# Fitting a two-helix minibinder to GemA

The site on GemA, a protein from Alphaproteobacteria, asks for several kinds of chemistry at once. It offers acidic side chains in one region and arginines in another, with nonpolar patches among them. A binder has to cover those patches while finding partners for the charges, or leaving them in water.

Target sequence: MTSRRMTLAKIHIAKKDLGLSDDDYRFTLETVTGTDSCGNMSDRQLTKVLDHFKEKGWTPKKRQTFKAKSIHADVRLIYALWWDLHASGKLDCTKDQRRTALTRFVKRMTGIDNPEWLEGKNAQDIIEACKAMKKRKEK

Starting binder, 75 residues: SRARTQRFIRNVQRFIREARREIIAAKRLVEKLERRVARRGSDWARRWLAHEQEKFEGLKQEYRLLKSILAALEA

Predicted starting complex, target first:
């Protein structure tokens, strides 16, 4: 069984398992890839479809199922700096949004999905960014 | 220091441009899904729409955050 045939089989199974009508299935294919039939898709497009179905049936934290057992001292410092930045009016987010905002910023800066996974240079980069934001220049 | 801060400013400016593009794409997808739900509101379509609405709102929040970060760096 070829890799393409395996991917097609998984897409068919996903359609069935998700209970998609033919109409919803074709709409999904068109929206994700630009075509409503797997026969016209490249292998890359087929992978996109399968990944989309996995996402729609996904469990958060696929790669990391639990928070890290030890939070690095740098991560604790990052939390303290971020909270102080918010408290001083430097961050345009509400108090309830502070953690989500940090997660998004870390993702932009490092590509890492969870700030608690930061270590080494990536953690240091975030710390230095936070410190740069804290510097006050009255202009 | 000044060179490091300038590199960080350039990175944040890039992130702002990226977020703007992502917001435009996210809005278009939300609008497409809204039309789909209005025409035929399956459970699948409604769950997909809810998911993409959350992503769209999160991107807008991130855009505002990045703008505030840039302002703090340039002050």
């Amino acid at each position: 069984m070829t890799s393409r045939r395996m991917t097609l089989a998984k897409i068919h199974i996903a359609k069935k398992d998700l209970g998609l009508s033919d109409d919803d299935y074709r709409f999904t294919l068109e929206t994700v890839t630009g075509t409503d039939s797997c026969g016209n898709m490249s292998d890359r497009q087929l992978t996109k479809v399968l990944d989309h179905f996995k996402e729609k049936g996904w469990t958060p934290k696929k790669r990391q199922t639990f928070k890290a057992k030890s939070i690095h001292a740098d991560v604790r410092l990052i939390y303290a700096l971020w909270w102080d930045l918010h408290a001083s009016g430097k961050l345009d987010c509400t108090k309830d949004q502070r953690r989500t905002a940090l997660t998004r910023f870390v993702k932009r800066m490092t590509g890492i999905d969870n700030p608690e996974w930061l270590e080494g240079k990536n953690a240091q980069d975030i710390i230095e960014a936070c410190k740069a934001m804290k510097k006050r220049k009255e202009k | 220091s000044r060179a490091r801060t300038q590199r960080f400013i350039r990175n944040v400016q890039r992130f702002i441009r990226e977020a703007r593009r992502e917001i435009i794409a996210a809005k278009r997808l939300v609008e497409k899904l809204e039309r789909r739900v209005a025409r035929r509101g399956s459970d699948w379509a409604r769950r997909w729409l809810a998911h993409e609405q959350e992503k769209f709102e999160g991107l807008k929040q991130e855009y505002r955050l990045l703008k505030s970060i840039l302002a703090a760096l340039e002050a």

The binder consists of two helices joined by a loop. Near that loop, its Arg36, Ser42, Trp44 and Trp48 face the region around the target's Asp24, Phe27 and His52. Further along, its Glu18, Glu22 and Glu62 pair with the target's Arg108. Toward the chain ends, its Phe8, Leu65, Ile69 and Leu73 cover a surface that includes the target's Trp82, Phe105 and Met133.

All structures and binding changes here are computed predictions, not experimental observations. Each design edits the reference, meaning the best binder so far, and is compared with it. Edited residues always belong to the binder.

## Design 1: Ser42 to Asp and Leu65 to Asn

With Ser42 to Asp and Leu65 to Asn, the binder is predicted to hold the target far more loosely than the starting design. Loop residue Ser42 donates a hydrogen bond to the target's Asp24, while Leu65, on the second helix, rests against the target's Trp82, Leu91 and Ala101. The variant has no reliable placement. Facing one acid with another could hurt, as could putting an amide in a nonpolar patch, but this design cannot separate the two.

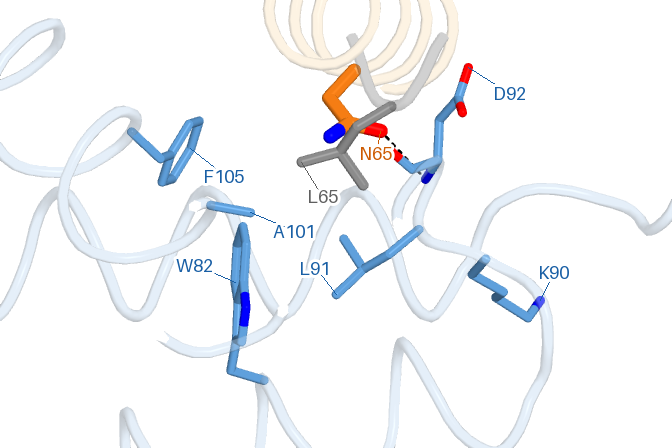
Leu65 to Asn near the target's Trp82, Leu91 and Ala101, with the old side chain gray, the new one orange and target residues blue. These views use one predicted model apiece and draw its polar contacts as dashes; the text counts only contacts that most of the models share.

## Design 2: Glu22 to Asp

Glu22 to Asp is a predicted step back from the reference. Both acids at this first-helix position form a salt bridge with the target's Arg108, but the binder's Glu62 now loses its bridge to the target's Arg104. The shorter side chain may shift the geometry of this shared charge network.

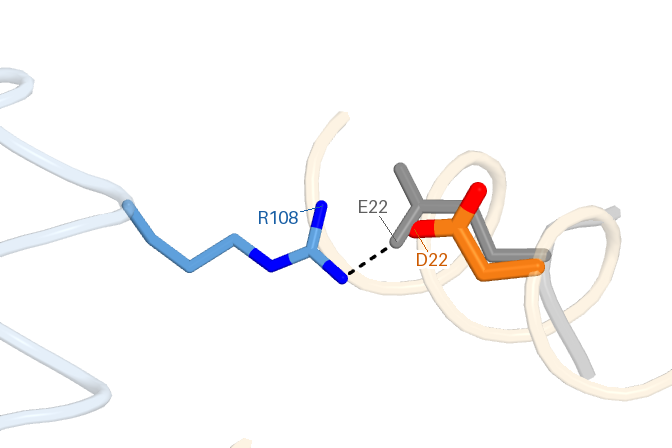
Glu22 to Asp beside the target's Arg108.

## Design 3: Ala19 to Val

Under Ala19 to Val, predicted affinity rises, and this becomes the reference. Either residue, on the first helix, only grazes the target's Arg108. Elsewhere, the binder's Gln61 gains a hydrogen bond to the target's Arg104, while Glu62 gives up its salt bridge there and its packing against Arg108. The added bulk may help indirectly, though valine's own contacts do not explain the gain.

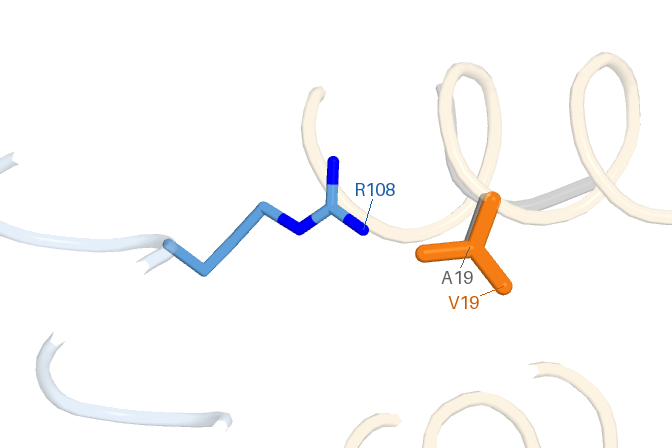
Ala19 to Val beside the target's Arg108.

## Design 4: Phe8 to Val and Glu62 to Val

With Phe8 to Val and Glu62 to Val, modelled binding drops. Phe8, on the first helix, lies against the target's Ala129. Glu62, on the second, lies along the target's Arg104 and pairs with Arg108. Neither valine keeps a lasting contact, and the binder shifts, pulling its Phe15 and Glu18 away from the target's Arg108. Valine is probably too short to stand in, though the cost cannot be divided between the edits.

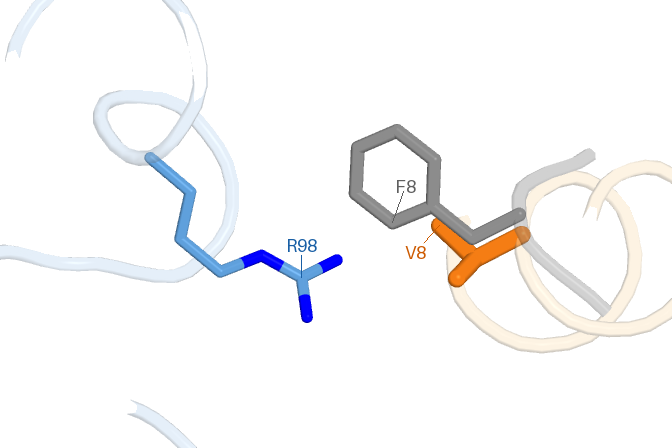
Phe8 to Val near the target's Arg98, with the old binder laid onto the new pose.

## Design 5: Phe15 to Leu

The predicted effect of Phe15 to Leu is to weaken binding sharply. On the first helix, both side chains sit against the target's Arg108 and Met109, and the binder's Val19 even gains contact with Arg108. Leucine has a different shape from the flat ring, but the contacts do not account for so large a loss.

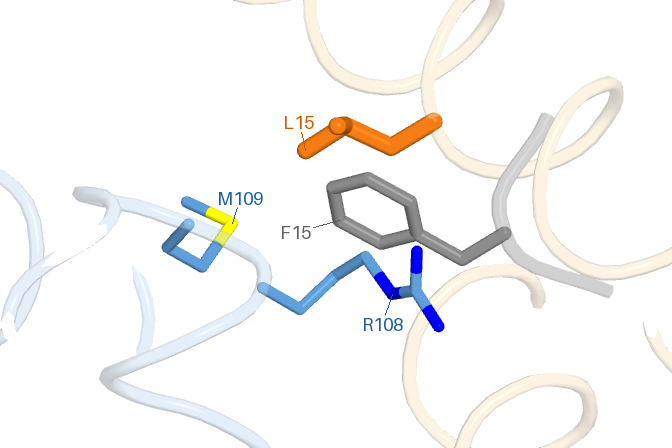
Phe15 to Leu beside the target's Arg108 and Met109.

## Design 6: Arg64 to Gln

Arg64 to Gln gives a binder predicted to be looser than the reference. Both residues reach from the second helix to the target's Asp92, in a loop. With the contact unchanged, the likeliest explanation is the loss of a positive charge near that acid, since attraction does not require a formal salt bridge.

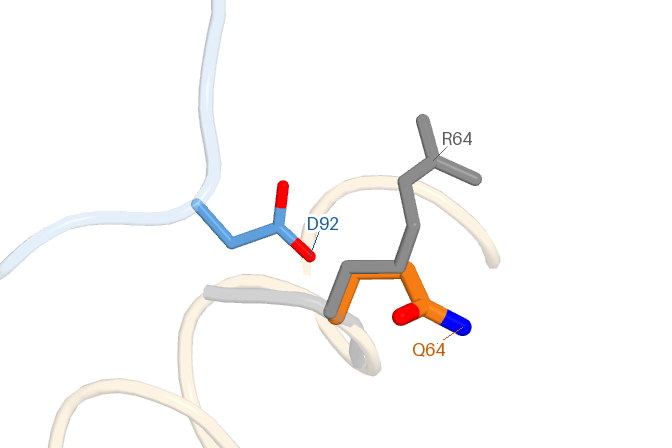
Arg64 to Gln beside the target's Asp92.

## Design 7: Leu65 to Asp

Leu65 to Asp is a large predicted regression. Leucine fits against the target's Trp82, Leu91 and Ala101, whereas the aspartate variant cannot be placed with confidence. Stripping water from a carboxylate in nonpolar surroundings is costly. This edit stands alone, so together with the earlier asparagine it suggests that the position needs a hydrophobic side chain.

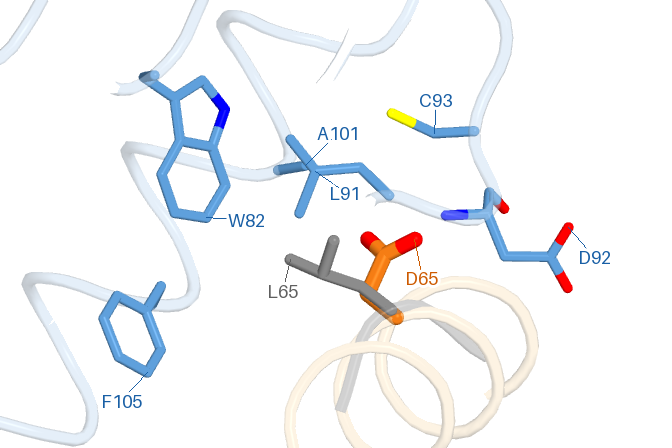
Leu65 to Asp among the target's Trp82, Leu91, Ala101 and Phe105.

## Design 8: Leu73 to Tyr

Under Leu73 to Tyr, computed affinity falls steeply. Leucine, near the end of the second helix, touches the target's Ala132 and Met133, and tyrosine keeps only Ala132. The binder's Leu65 also leaves the target's Leu91 and Ala101, and its Ser68 loses a hydrogen bond to the backbone of the target's Lys90. The larger ring seems to unseat this stretch of helix, and new contacts elsewhere do not compensate.

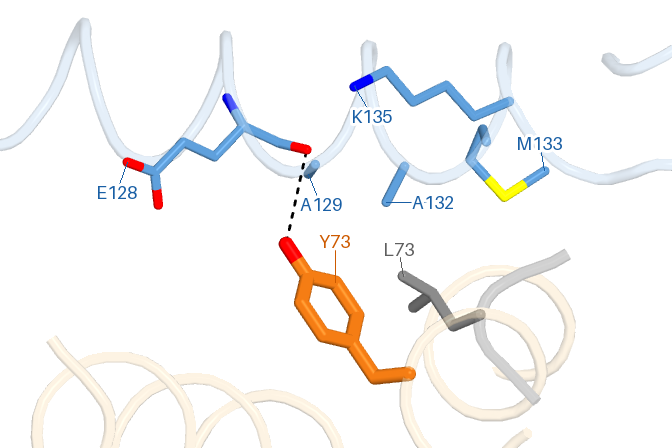
Leu73 to Tyr near the target's Ala132 and Met133.

## Design 9: Glu62 to Ser and Arg64 to Asp

With Glu62 to Ser and Arg64 to Asp, modelled binding drops a long way. Serine loses glutamate's contacts with the target's Arg104 and Arg108, and aspartate loses arginine's contact with the target's Asp92. The binder shifts, and its Leu65 leaves the target's Trp82. One edit removes an attraction and the other plausibly introduces a repulsion, so either could be responsible.

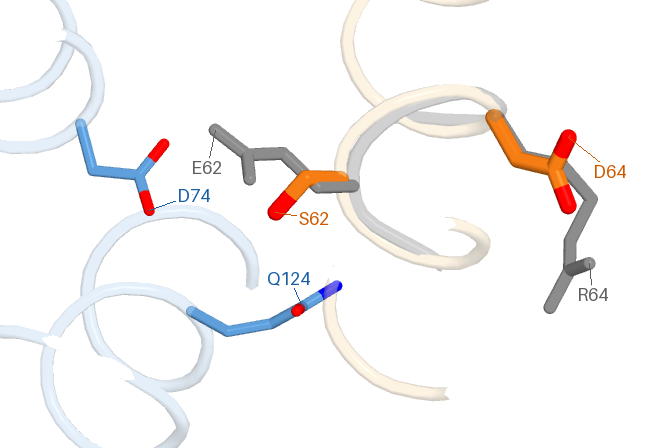
Glu62 to Ser and Arg64 to Asp, with the old binder laid onto the new pose and the target's Asp74 and Gln124 drawn.

## Design 10: Glu62 to Asp

What Glu62 to Asp does to predicted binding is weaken it. Aspartate still lies against the target's Arg104 and still forms the salt bridge with Arg108. The contacts alone do not explain the loss, but a side chain one carbon shorter may make them with poorer geometry.

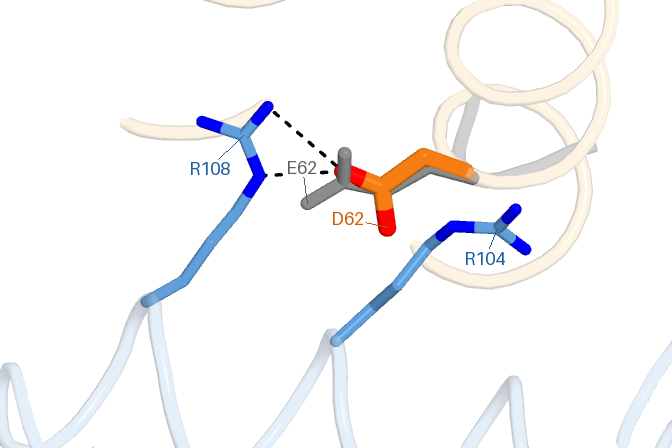
Glu62 to Asp beside the target's Arg104 and Arg108.

## Design 11: Arg4 to Lys

Arg4 to Lys yields a binder predicted to be about as tight as the reference, and it is not kept. Near the start of the first helix, arginine only brushes the target's Glu128 in this reference, while lysine forms a salt bridge with it. Such a pair may gain little over leaving both charges in water.

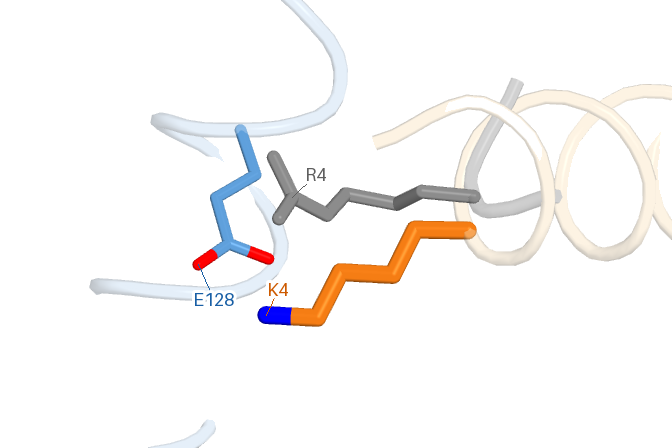
Arg4 to Lys beside the target's Glu128.

## Design 12: Trp44 to Tyr

Trp44 to Tyr is a predicted improvement and becomes the reference. At the start of the second helix, tryptophan contacts the target's Leu18, Leu20, Asp24, Phe53 and Lys56 and hydrogen-bonds to Thr28. Tyrosine keeps Leu20, Asp24 and the Thr28 bond, and adds a hydrogen bond to the target's His52. Its hydroxyl can both donate and accept, which may suit this partly polar site better than broader coverage does.

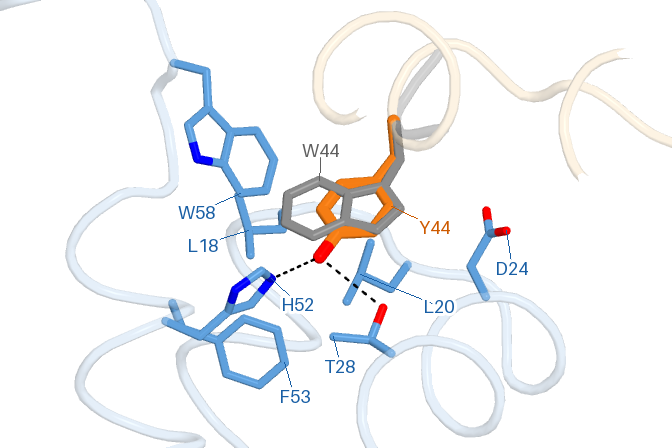
Trp44 to Tyr among the target's Leu20, Asp24, Thr28 and His52.

## Design 13: Arg20 to Asn and Trp48 to His

Under Arg20 to Asn and Trp48 to His, predicted affinity moves upward, and both edits are carried forward. Position 20, on the first helix, has no lasting target contact either way. On the second helix, histidine keeps tryptophan's contacts with the target's Thr28 and His52 but gives up Phe27, Thr31 and Val32.

The binder's Leu29 now reaches the target's Thr31 and its Phe8 reaches Met109, while its Lys32 and Tyr44 lose polar contacts. A smaller ring may let the helices settle differently, but neither edit is tested alone, so the gain belongs to the pair.

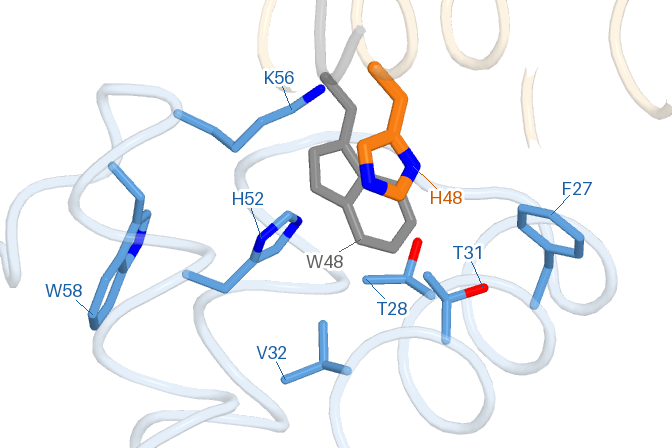
Trp48 to His near the target's Phe27, Thr28, Thr31 and His52.

## Design 14: Phe15 to Val

With Phe15 to Val, modelled binding holds roughly steady, and the reference stays. Valine keeps the target's Arg108 but loses Met109, which the binder's Val12 picks up. The binder's Glu18 loses its salt bridge to Arg108. Given leucine's poor showing on an earlier reference, neither size nor aromaticity explains this position, and compensation by a neighbor may matter.

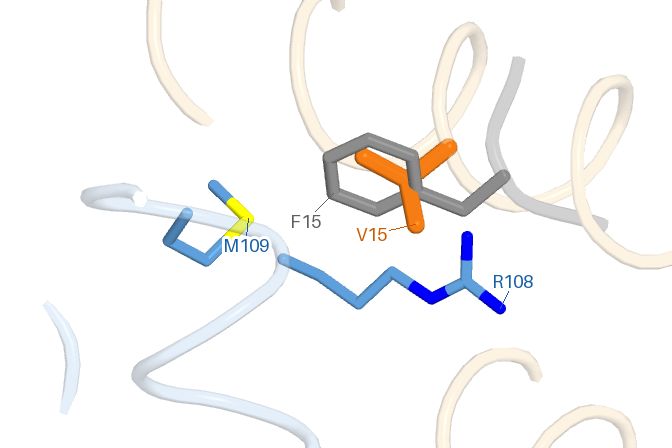
Phe15 to Val beside the target's Arg108 and Met109.

## Design 15: Lys55 to Tyr

The predicted effect of Lys55 to Tyr is weaker binding. The binder's lysine, on the second helix, makes only glancing contact with the target's Glu55. Tyrosine finds no stable partner, and the binder's His51 also loses touch with that glutamate. Even a loosely engaged positive charge may be useful here.

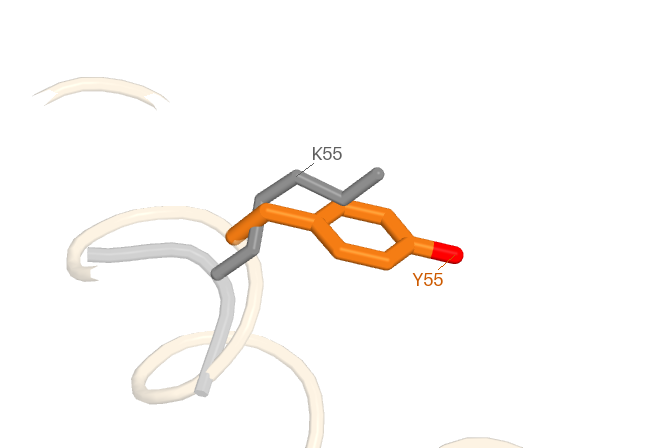
Lys55 to Tyr, with the old binder laid onto the new pose and no target residue close enough to draw.

## Design 16: Glu62 to Gly

Glu62 to Gly produces a binder predicted to be far looser than the reference. Glutamate lies against the target's Arg104 and Arg108 and pairs with the latter, while the glycine variant has no dependable pose. Glycine removes both charge and packing and tends to destabilize helices, all of which could contribute.

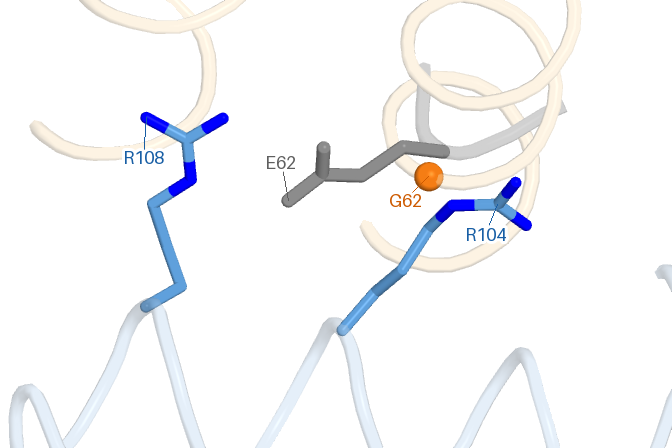
Glu62 to Gly near the target's Arg104 and Arg108, with the variant laid onto the earlier design's pose.

## Design 17: Arg2 to Tyr

Arg2 to Tyr brings essentially no predicted change and is not kept. At the tip of the first helix, neither side chain holds a contact with the target, which probably explains the tolerance. A salt bridge appears between the binder's Arg64 and the target's Asp92 without evident benefit.

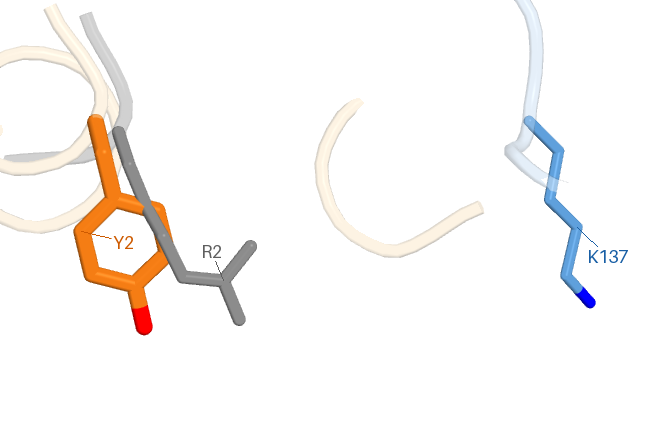
Arg2 to Tyr near the target's Lys137.

## Design 18: Glu62 to Gln

Under Glu62 to Gln, computed affinity falls sharply. Glutamine still lies against the target's Arg104, but the salt bridge to Arg108 becomes a hydrogen bond. Because the two side chains are nearly the same size, this points to the value of the charge itself, in keeping with aspartate's smaller loss. The milder result for valine is unexplained, though it comes with a second edit and a shifted pose.

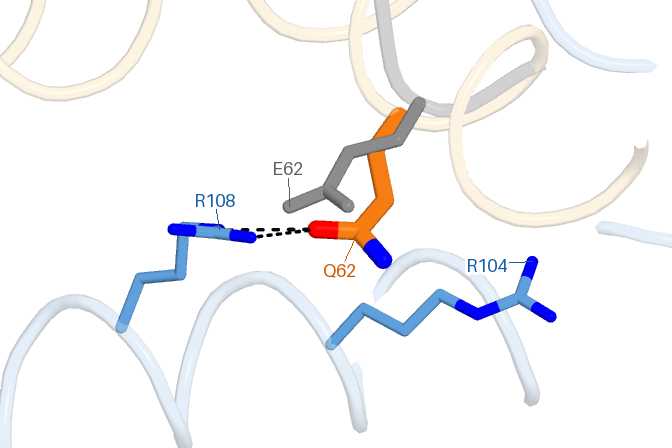
Glu62 to Gln beside the target's Arg104 and Arg108.

## Design 19: Arg4 to Gln

With Arg4 to Gln, modelled binding rises, and this becomes the reference. Arginine here forms a salt bridge with the target's Glu128, while glutamine simply rests against it. As the lysine result suggests, this ion pair seems to add little. A neutral side chain may be cheaper to bring into the interface, though the contacts do not establish why it wins.

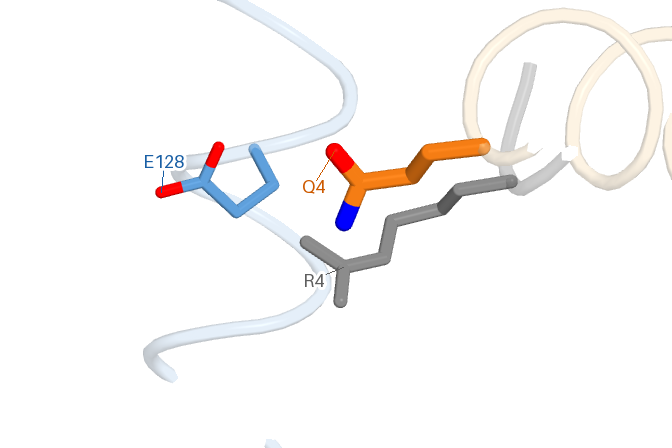
Arg4 to Gln beside the target's Glu128.

## The resulting binder

Design 19 is the best overall, with a confidently modelled interface and predicted binding far stronger than at the start. It carries Arg4 to Gln, Ala19 to Val, Arg20 to Asn, Trp44 to Tyr and Trp48 to His.

Final sequence: SRAQTQRFIRNVQRFIREVNREIIAAKRLVEKLERRVARRGSDYARRHLAHEQEKFEGLKQEYRLLKSILAALEA

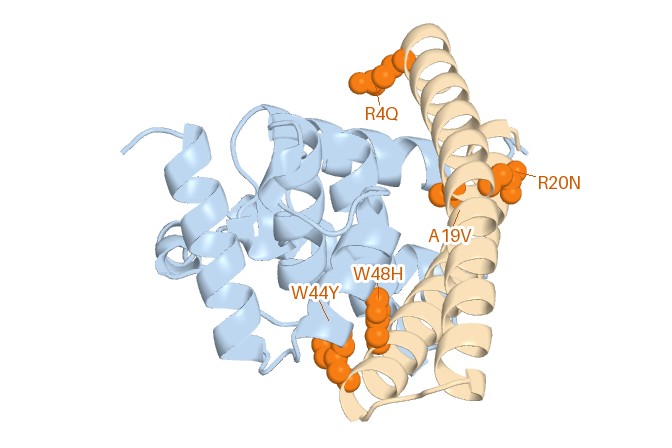
The whole final complex, with the target pale blue, the binder pale orange and the side chains that differ from the start as orange spheres.

## What GemA wants from a binder

The predictions favor full-length acids facing the target's Arg104 and Arg108. Binder Glu62 is the clearest case, since every design that replaces it fares worse, and Glu22 also does better than aspartate. Positive charge is favored at binder positions 55 and 64, near the target's Glu55 and Asp92. Opposite the target's Glu128, however, neutral Gln4 is preferred.

They also favor a close nonpolar fit along the second helix, with binder Leu65 against the target's Trp82, Leu91 and Ala101, and Leu73 against Ala132 and Met133. The binder's Phe8, Ser68 and Ile69 support this region, though none is tested alone. On the first helix, valine is favored over alanine at position 19, and position 15 accepts phenylalanine or valine.

Near the binder's loop, smaller polar rings are favored over tryptophan: tyrosine at position 44, facing the target's Leu20 and Asp24, and histidine at 48, facing the target's His52, although the histidine is supported only together with Asn20.

The changes the predictions most disfavor are removing the charge at binder position 62, placing a polar or charged residue at 65, enlarging 73 to tyrosine and putting leucine at 15.